Scientist: How does a nanobody grip a helical surface where greasy side chains lie right beside acidic and polar ones? The target is a cullin neddylation domain-containing protein from Peronosporaceae.

Target sequence: MLTNCSPKVVKVATREVEEDRKMALQASIVRVLKTRRDILEPQLMIEVAEMLVSQFVPTATAIKQNVEILIQKEYLRRHESDPTRFLYAA

Starting nanobody: QVQLVESGGGLVQAGGSLRLSCVVSGSISSINRVGWYRQAPGKQRELVAAIKSSGTISYVDSVKGRFTISKDNAKKTVYLQMNSLKPEDTADYFCNLLILTGELSSVWGQGTQVTVSS

Predicted complex (target, then binder):
């Protein structure tokens, strides 16, 4: 029963879950890009969600944020003429 | 709002067959994934079969060759044909729809019980 759990203990466990989810999300995005090489954003989102559905369903915002991180790390890049199209860069 | 209603469960002897149906109401995007899951008492829900957004079909190893997932887009219905049923297939069976309509969402049905007697 969680009624006796302190708010700080619950927040720490939630933070650890969110960090695990971020790492799983980034790994899933990279795996999809390694397989597809070239993919549009809607298809990337659904395929990432498909890989994670047994664990959690990511939000579109979380996917977009982690795509930006992975672009900065040069794992993927945007197509020059279509900003919703992603290419594997590593 | 999208809703899923499963049917077709029941009591069946080992070696028998059942066909589960999952009727989808509401608007469905063309980019979607459908799946059947099951949960036995005291166990975690597990994937049984899926039709991915790519059209690729997958099954858990324990049902390969015995179960067939299919869908009828005109009727907005997903099926699970279950043949050569075993007592270990006894579970509550759930339909799941993963869709993208601006945002990702996962929709579950209420489940349909399958009980396989030896």
């Amino acid at each position: 029963m969680l009624t006796n759990c302190s708010p700080k203990v619950v927040k720490v466990a939630t933070r650890e879950v969110e960090e695990d989810r971020k790492m799983a999300l980034q790994a899933s995005i990279v795996r999809v890009l390694k397989t597809r090489r070239d993919i549009l954003e809607p298809q990337l989102m659904i395929e990432v969600a498909e890989m994670l559905v047994s664990q959690f369903v990511p939000t579109a915002t979380a996917i977009k944020q982690n795509v930006e991180i992975l672009i900065q790390k040069e794992y993927l890049r945007r197509h020059e003429s279509d900003p919703t199209r992603f290419l594997y860069a590593a | 709002q999208v809703q899923l209603v499963e049917s077709g469960g029941g009591l069946v002897q080992a070696g028998g067959s059942l066909r589960l149906s999952c009727v989808v109401s509401g608007s469905i995007s063309s980019i979607n994934r459908v799946g059947w899951y099951r949960q036995a008492p005291g166990k975690q829900r597990e994937l049984v079969a899926a039709i991915k957004s790519s059209g690729t079909i997958s099954y858990v190893d324990s049902v390969k060759g015995r179960f067939t997932i299919s869908k009828d887009n005109a009727k907005k219905t997903v099926y699970l044909q279950m043949n050569s049923l075993k007592p270990e297939d006894t579970a509550d069976y759930f339909c799941n729809l993963l869709i993208l309509t601006g945002e990702l969402s996962s929709v579950w049905g209420q489940g349909t019980q399958v009980t396989v007697s030896s």

Colleague: It has to cover the hydrocarbon without leaving polar groups stranded. All structures and outcomes here are computed predictions, untested by experiment. Numbering is sequential along each chain, with no antibody scheme applied.

Scientist: The binder's Glu103, in CDR3, lies against the target's Thr59 and Ala60 and hydrogen-bonds to the Ala60 backbone. What does Glu103→Leu do?

Colleague: The mutant scores far below the starting design, which remains the baseline. No reliable binding mode emerges, perhaps because leucine's side chain cannot hydrogen-bond.

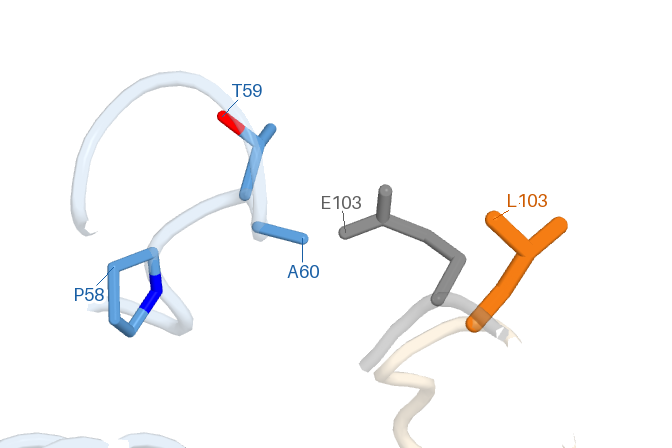
Glu103→Leu near Pro58, Thr59 and Ala60, with the old side chain gray, the new one orange and target residues blue. Throughout, dashed lines are the polar contacts of just the one model drawn; only those that persist from model to model count as bonds in the text.

Scientist: In CDR1, Ile31 rests on the target's Ile46. What about Ile31→Leu?

Colleague: Predicted affinity rises, making this the new baseline. Leu31 meets the target's Pro42 instead, possibly because it branches farther from the backbone. The binder's Lys52 gains a salt bridge to Glu47 and its Leu98 reaches Val53, although its Ser53 loses a hydrogen bond to Gln43.

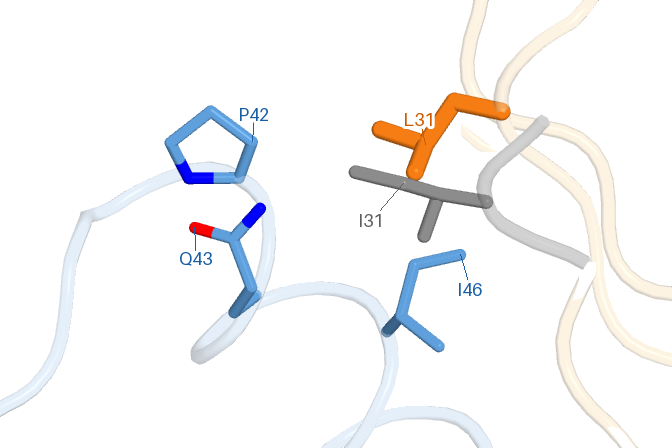
Ile31→Leu beside the target's Pro42, Gln43 and Ile46.

Scientist: The binder's Arg33 touches Ile46 and forms a salt bridge with Glu50, while its Leu98 covers Ala49, Glu50 and Val53. How does Arg33→Asn + Leu98→Gln fare?

Colleague: It underperforms badly in silico and is dropped. The complex becomes too uncertain to read. Losing either the positive charge or the hydrophobic cover could be responsible.

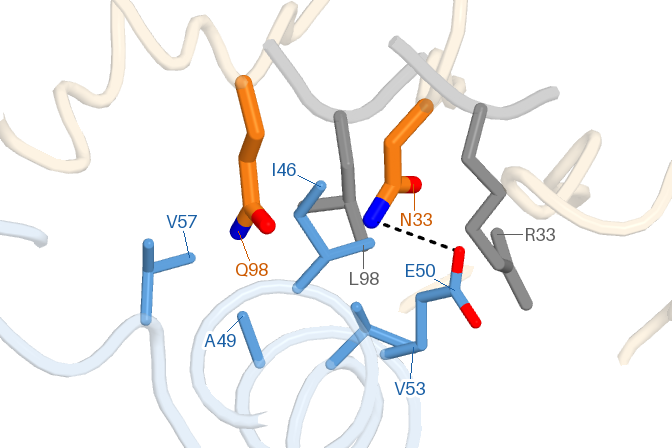
Arg33→Asn + Leu98→Gln near the target's Ile46, Ala49, Glu50 and Val53.

Scientist: In CDR3, Gly102 grazes the target's Ala60, and Leu104 sits on Ala49 and Pro58. And Gly102→Ala + Leu104→Phe?

Colleague: Predicted affinity falls sharply, so the baseline stands. Ala102 still just brushes Ala60, Phe104 meets Met45, Ile46, Ala49 and Ile63, and the binder's Leu98 loses Val53. The ring may displace the loop, or the loop may need glycine's flexibility.

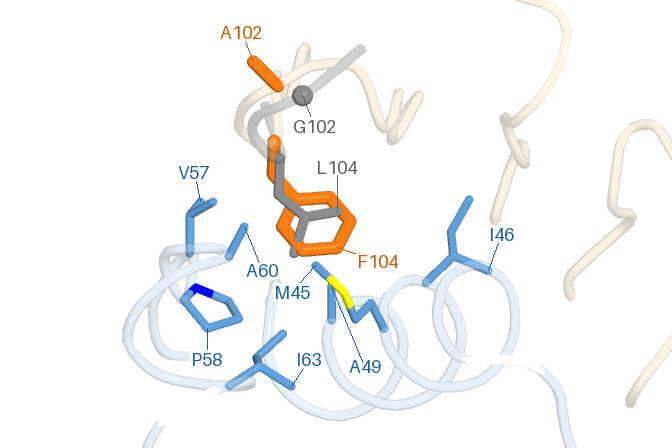
Gly102→Ala + Leu104→Phe among the target's Met45, Ile46, Ala49, Ala60 and Ile63.

Scientist: Ser58, in CDR2, only skims the target's Glu50. What happens with Ser58→Asp?

Colleague: It scores above the baseline and replaces it. Asp58 has no lasting target contact, so the benefit looks indirect. The binder's Ser53 regains its bond to Gln43, touches Ile46 and adds a backbone hydrogen bond with Glu50. Its Lys52 no longer sits near the target's like-charged Arg36, though its Arg33 loses the salt bridge.

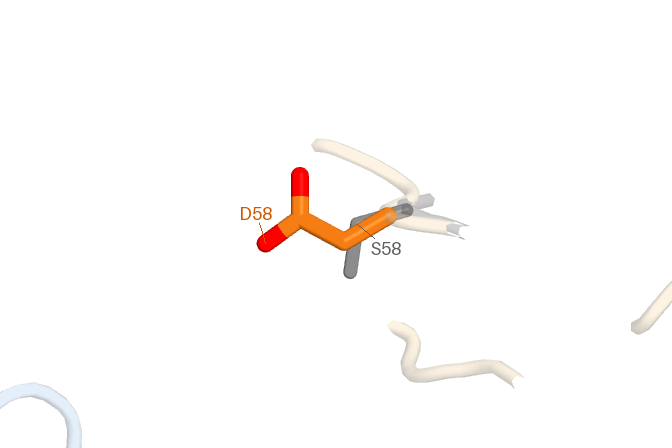
Ser58→Asp, with the old binder laid onto the new pose and no target residue close enough to draw.

Scientist: Leu98 in CDR3 now spans the target's Ile46, Ala49 and Glu50. Where does Leu98→Val land?

Colleague: Below the baseline, so leucine stays. Val98 touches only Val53, and is probably too short to cover the same stretch of helix.

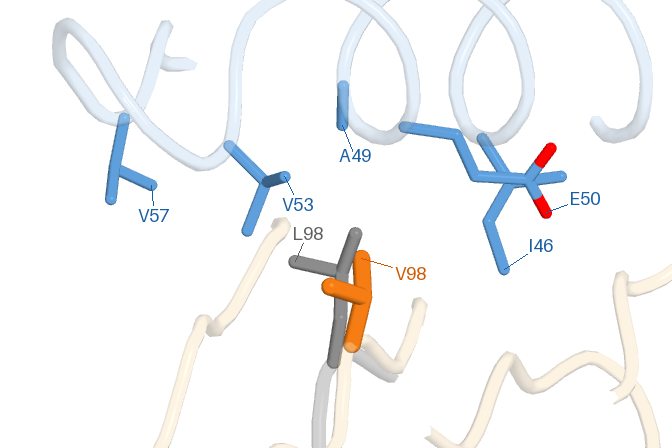
Leu98→Val facing the target's Ile46, Ala49, Glu50 and Val53.

Scientist: Back at the binder's Glu103, with its Thr59 contact and its bond to the Ala60 backbone, what about Glu103→Met?

Colleague: This mutant underperforms in silico and is set aside. Met103 finds no stable partner. Together with the leucine result, that suggests the position needs glutamate's polar tip.

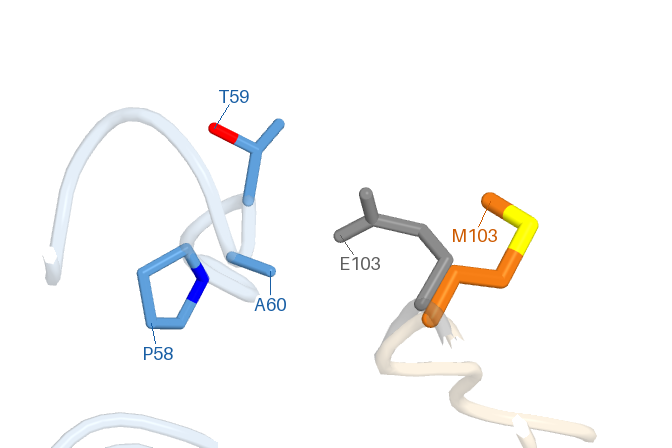
Glu103→Met near the target's Pro58, Thr59 and Ala60.

Scientist: The binder's Ser53, in CDR2, hydrogen-bonds to Gln43 and Glu50 and nestles against Ile46. What follows from Ser53→Glu?

Colleague: Predicted affinity falls, and serine is kept. Glu53 holds no steady contact, even as the binder's Arg33 recovers its salt bridge. A longer, negative side chain is probably unwelcome beside the target's Glu47 and Glu50.

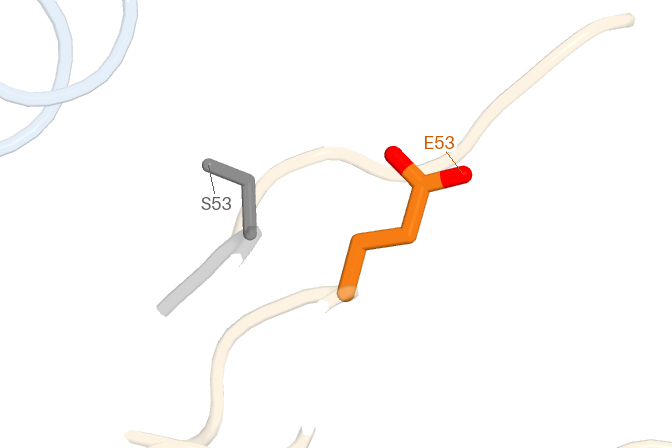
Ser53→Glu, with the old binder laid onto the new pose and no target residue near enough to show.

Scientist: Leu100 in CDR3 leans on the target's Pro42 and Met45. How does Leu100→Asn compare?

Colleague: It scores far below the baseline and is discarded. Asn100 leaves both partners and touches Ile46. An amide is likely a poor match for those nonpolar side chains.

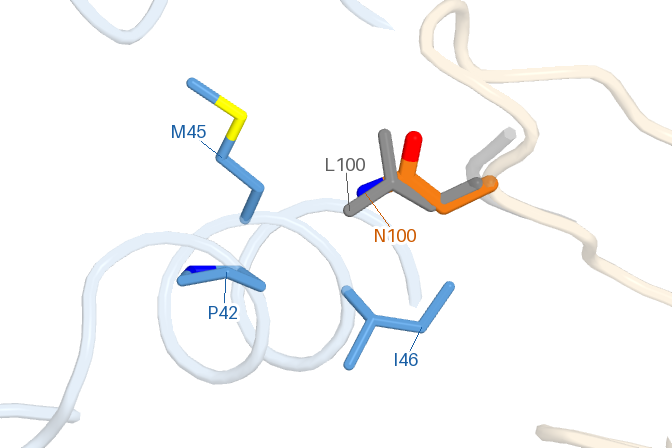
Leu100→Asn beside the target's Pro42, Met45 and Ile46.

Scientist: The binder's Leu104 contacts Ile46, Ala49 and Pro58, and its Ser106 brushes Val57. What of Leu104→Ile + Ser106→Asp?

Colleague: Predicted affinity drops steeply, leaving the baseline unchanged. Ile104 touches Ala49 and Val57, Asp106 presses against Val57, and the binder's Leu98 loses Ile46. A charge against valine may be costly, but this pair cannot separate the two mutations.

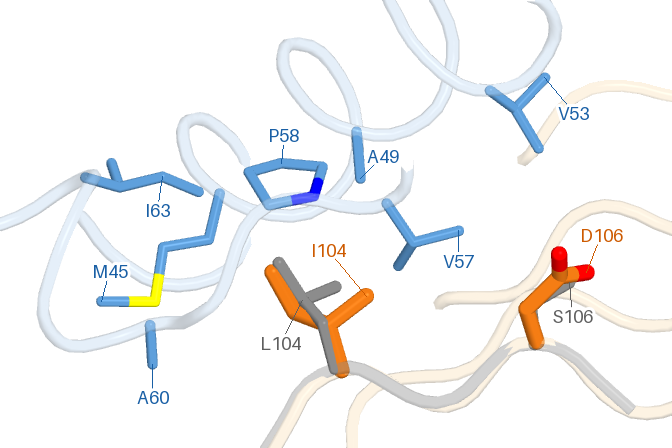
Leu104→Ile + Ser106→Asp near the target's Ala49, Val57 and Pro58.

Scientist: Asn96 in CDR3 grazes the target's Val53, and Leu104 has those same three partners. And Asn96→Gln + Leu104→Ile?

Colleague: The pair outperforms the baseline in silico, and both mutations carry forward. Ile104 lies on Ala49, Val57 and Pro58, the binder's Leu98 adds Val53, and Gln96 stays marginal. Isoleucine is evidently acceptable in this combination.

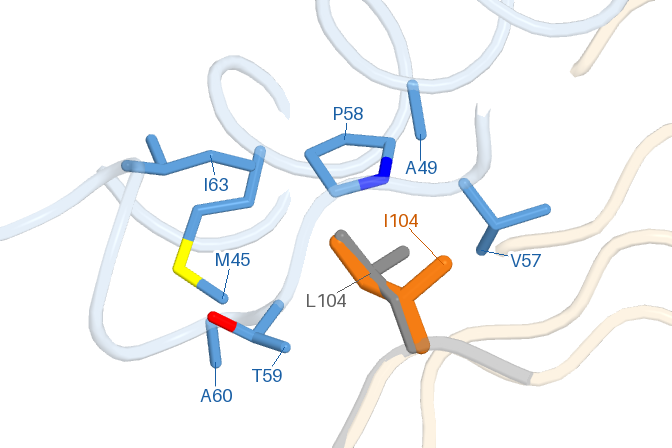
The Leu104→Ile mutation of this pair beside the target's Ala49, Val57 and Pro58.

Scientist: With the binder's Gln96 just brushing Val53, what does the reversal Gln96→Asn do?

Colleague: It scores below the baseline, so glutamine stays. That isolates a contribution from Gln96 when Ile104 is present. Both amides only skim Val53, so the contacts don't explain it.

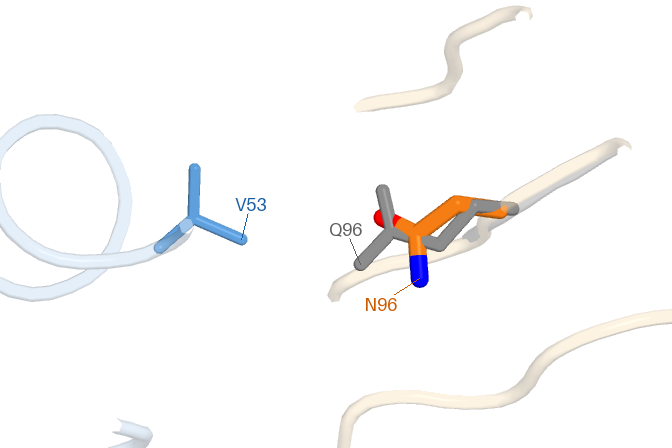
Gln96→Asn near the target's Val53.

Scientist: Arg33 in CDR1 now rests against the target's Glu50 without a salt bridge. What about Arg33→Leu?

Colleague: Predicted affinity plunges, and arginine is retained. The nanobody cannot be placed with confidence. Positive charge near that acid may matter even without a direct bridge.

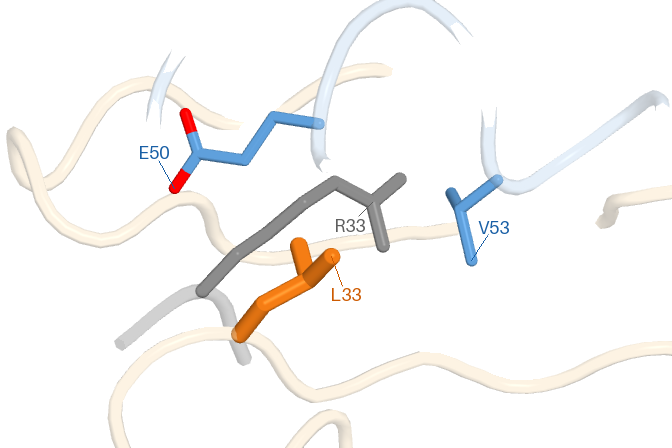
Arg33→Leu near the target's Glu50 and Val53.

Scientist: The binder's Ser53 still bonds to Gln43 and Glu50 and touches Ile46. How does Ser53→Ile do?

Colleague: It underperforms by a wide margin in silico and is not kept. Ile53 touches Ile46, Glu47 and Glu50 and preserves the backbone bond, but the side-chain hydrogen bonds vanish. The binder's Leu31 also loses Pro42. As with glutamate, the likely loss is a small hydroxyl that fits.

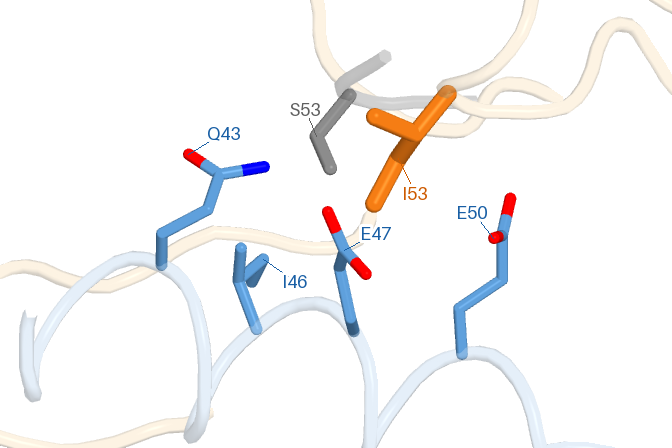
Ser53→Ile among the target's Gln43, Ile46, Glu47 and Glu50.

Scientist: Lys52 in CDR2 touches the target's Glu50, and Leu98 covers Ile46, Ala49, Glu50 and Val53. What comes of Lys52→Arg + Leu98→Arg?

Colleague: The mutant scores far below the baseline, which holds. No trustworthy pose appears. Burying a charge at position 98 is a plausible cause, though neither mutation is tested alone.

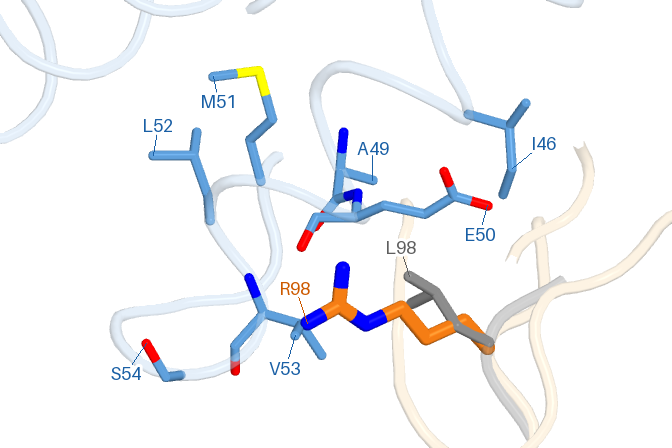
The Leu98→Arg mutation near the target's Ile46, Ala49, Glu50 and Val53, with the mutant laid onto the earlier pose.

Scientist: And Gln96→Ile, where the binder's glutamine makes only glancing contact with Val53?

Colleague: Predicted affinity falls a long way, so Gln96 remains. The pose is too uncertain to explain why. Since asparagine also does worse, both length and polarity may count, perhaps in supporting CDR3.

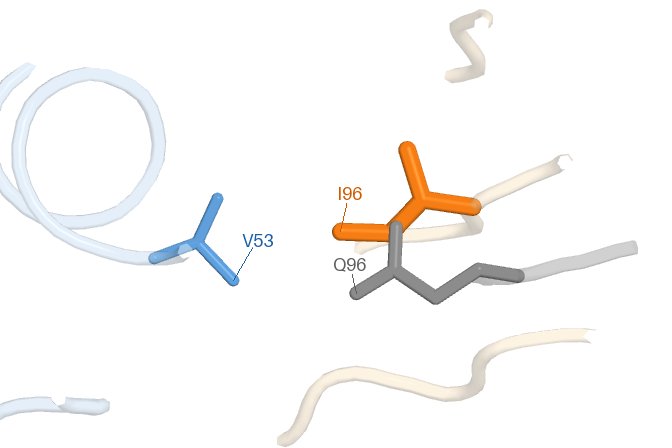
Gln96→Ile near the target's Val53.

Scientist: Which design is best overall?

Colleague: The one with Ile31→Leu + Ser58→Asp + Asn96→Gln + Leu104→Ile. It scores far above the start, with a confidently predicted interface.

Final nanobody: QVQLVESGGGLVQAGGSLRLSCVVSGSISSLNRVGWYRQAPGKQRELVAAIKSSGTIDYVDSVKGRFTISKDNAKKTVYLQMNSLKPEDTADYFCQLLILTGEISSVWGQGTQVTVSS

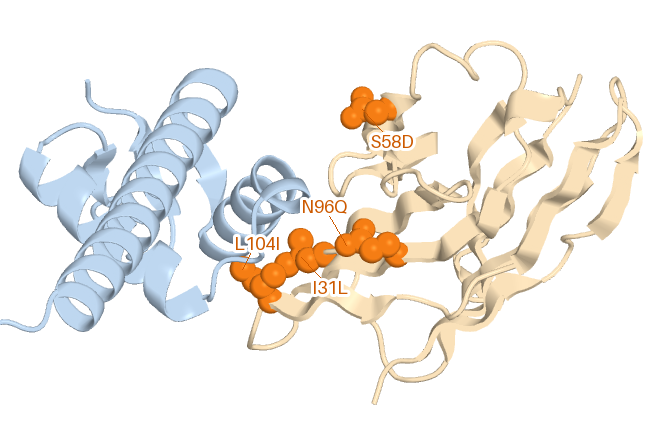
The final complex, with the target pale blue, the binder pale orange and side chains that differ from the start as orange spheres.

Scientist: So what does this target want from a binder?

Colleague: The predictions favor aliphatic side chains over its nonpolar patch: the binder's Leu31 on Pro42, Leu100 on Pro42 and Met45, Leu98 across Ile46, Ala49 and Val53, and Ile104 on Ala49, Val57 and Pro58. Around that, they favor the binder's small Ser53 bonding to Gln43 and Glu50, its basic Arg33 and Lys52 beside Glu50, and its Glu103 bonding to the Ala60 backbone. Its Asp58 and Gln96 help with little direct contact.

They disfavor hydrophobic replacements at binder positions 33, 53, 96 and 103, an acid at 53, a shorter side chain at 98 and an amide at 100. Polar or charged residues at 98, a ring at 104 and an acid at 106 are also suspect, though each appears only in a double mutant.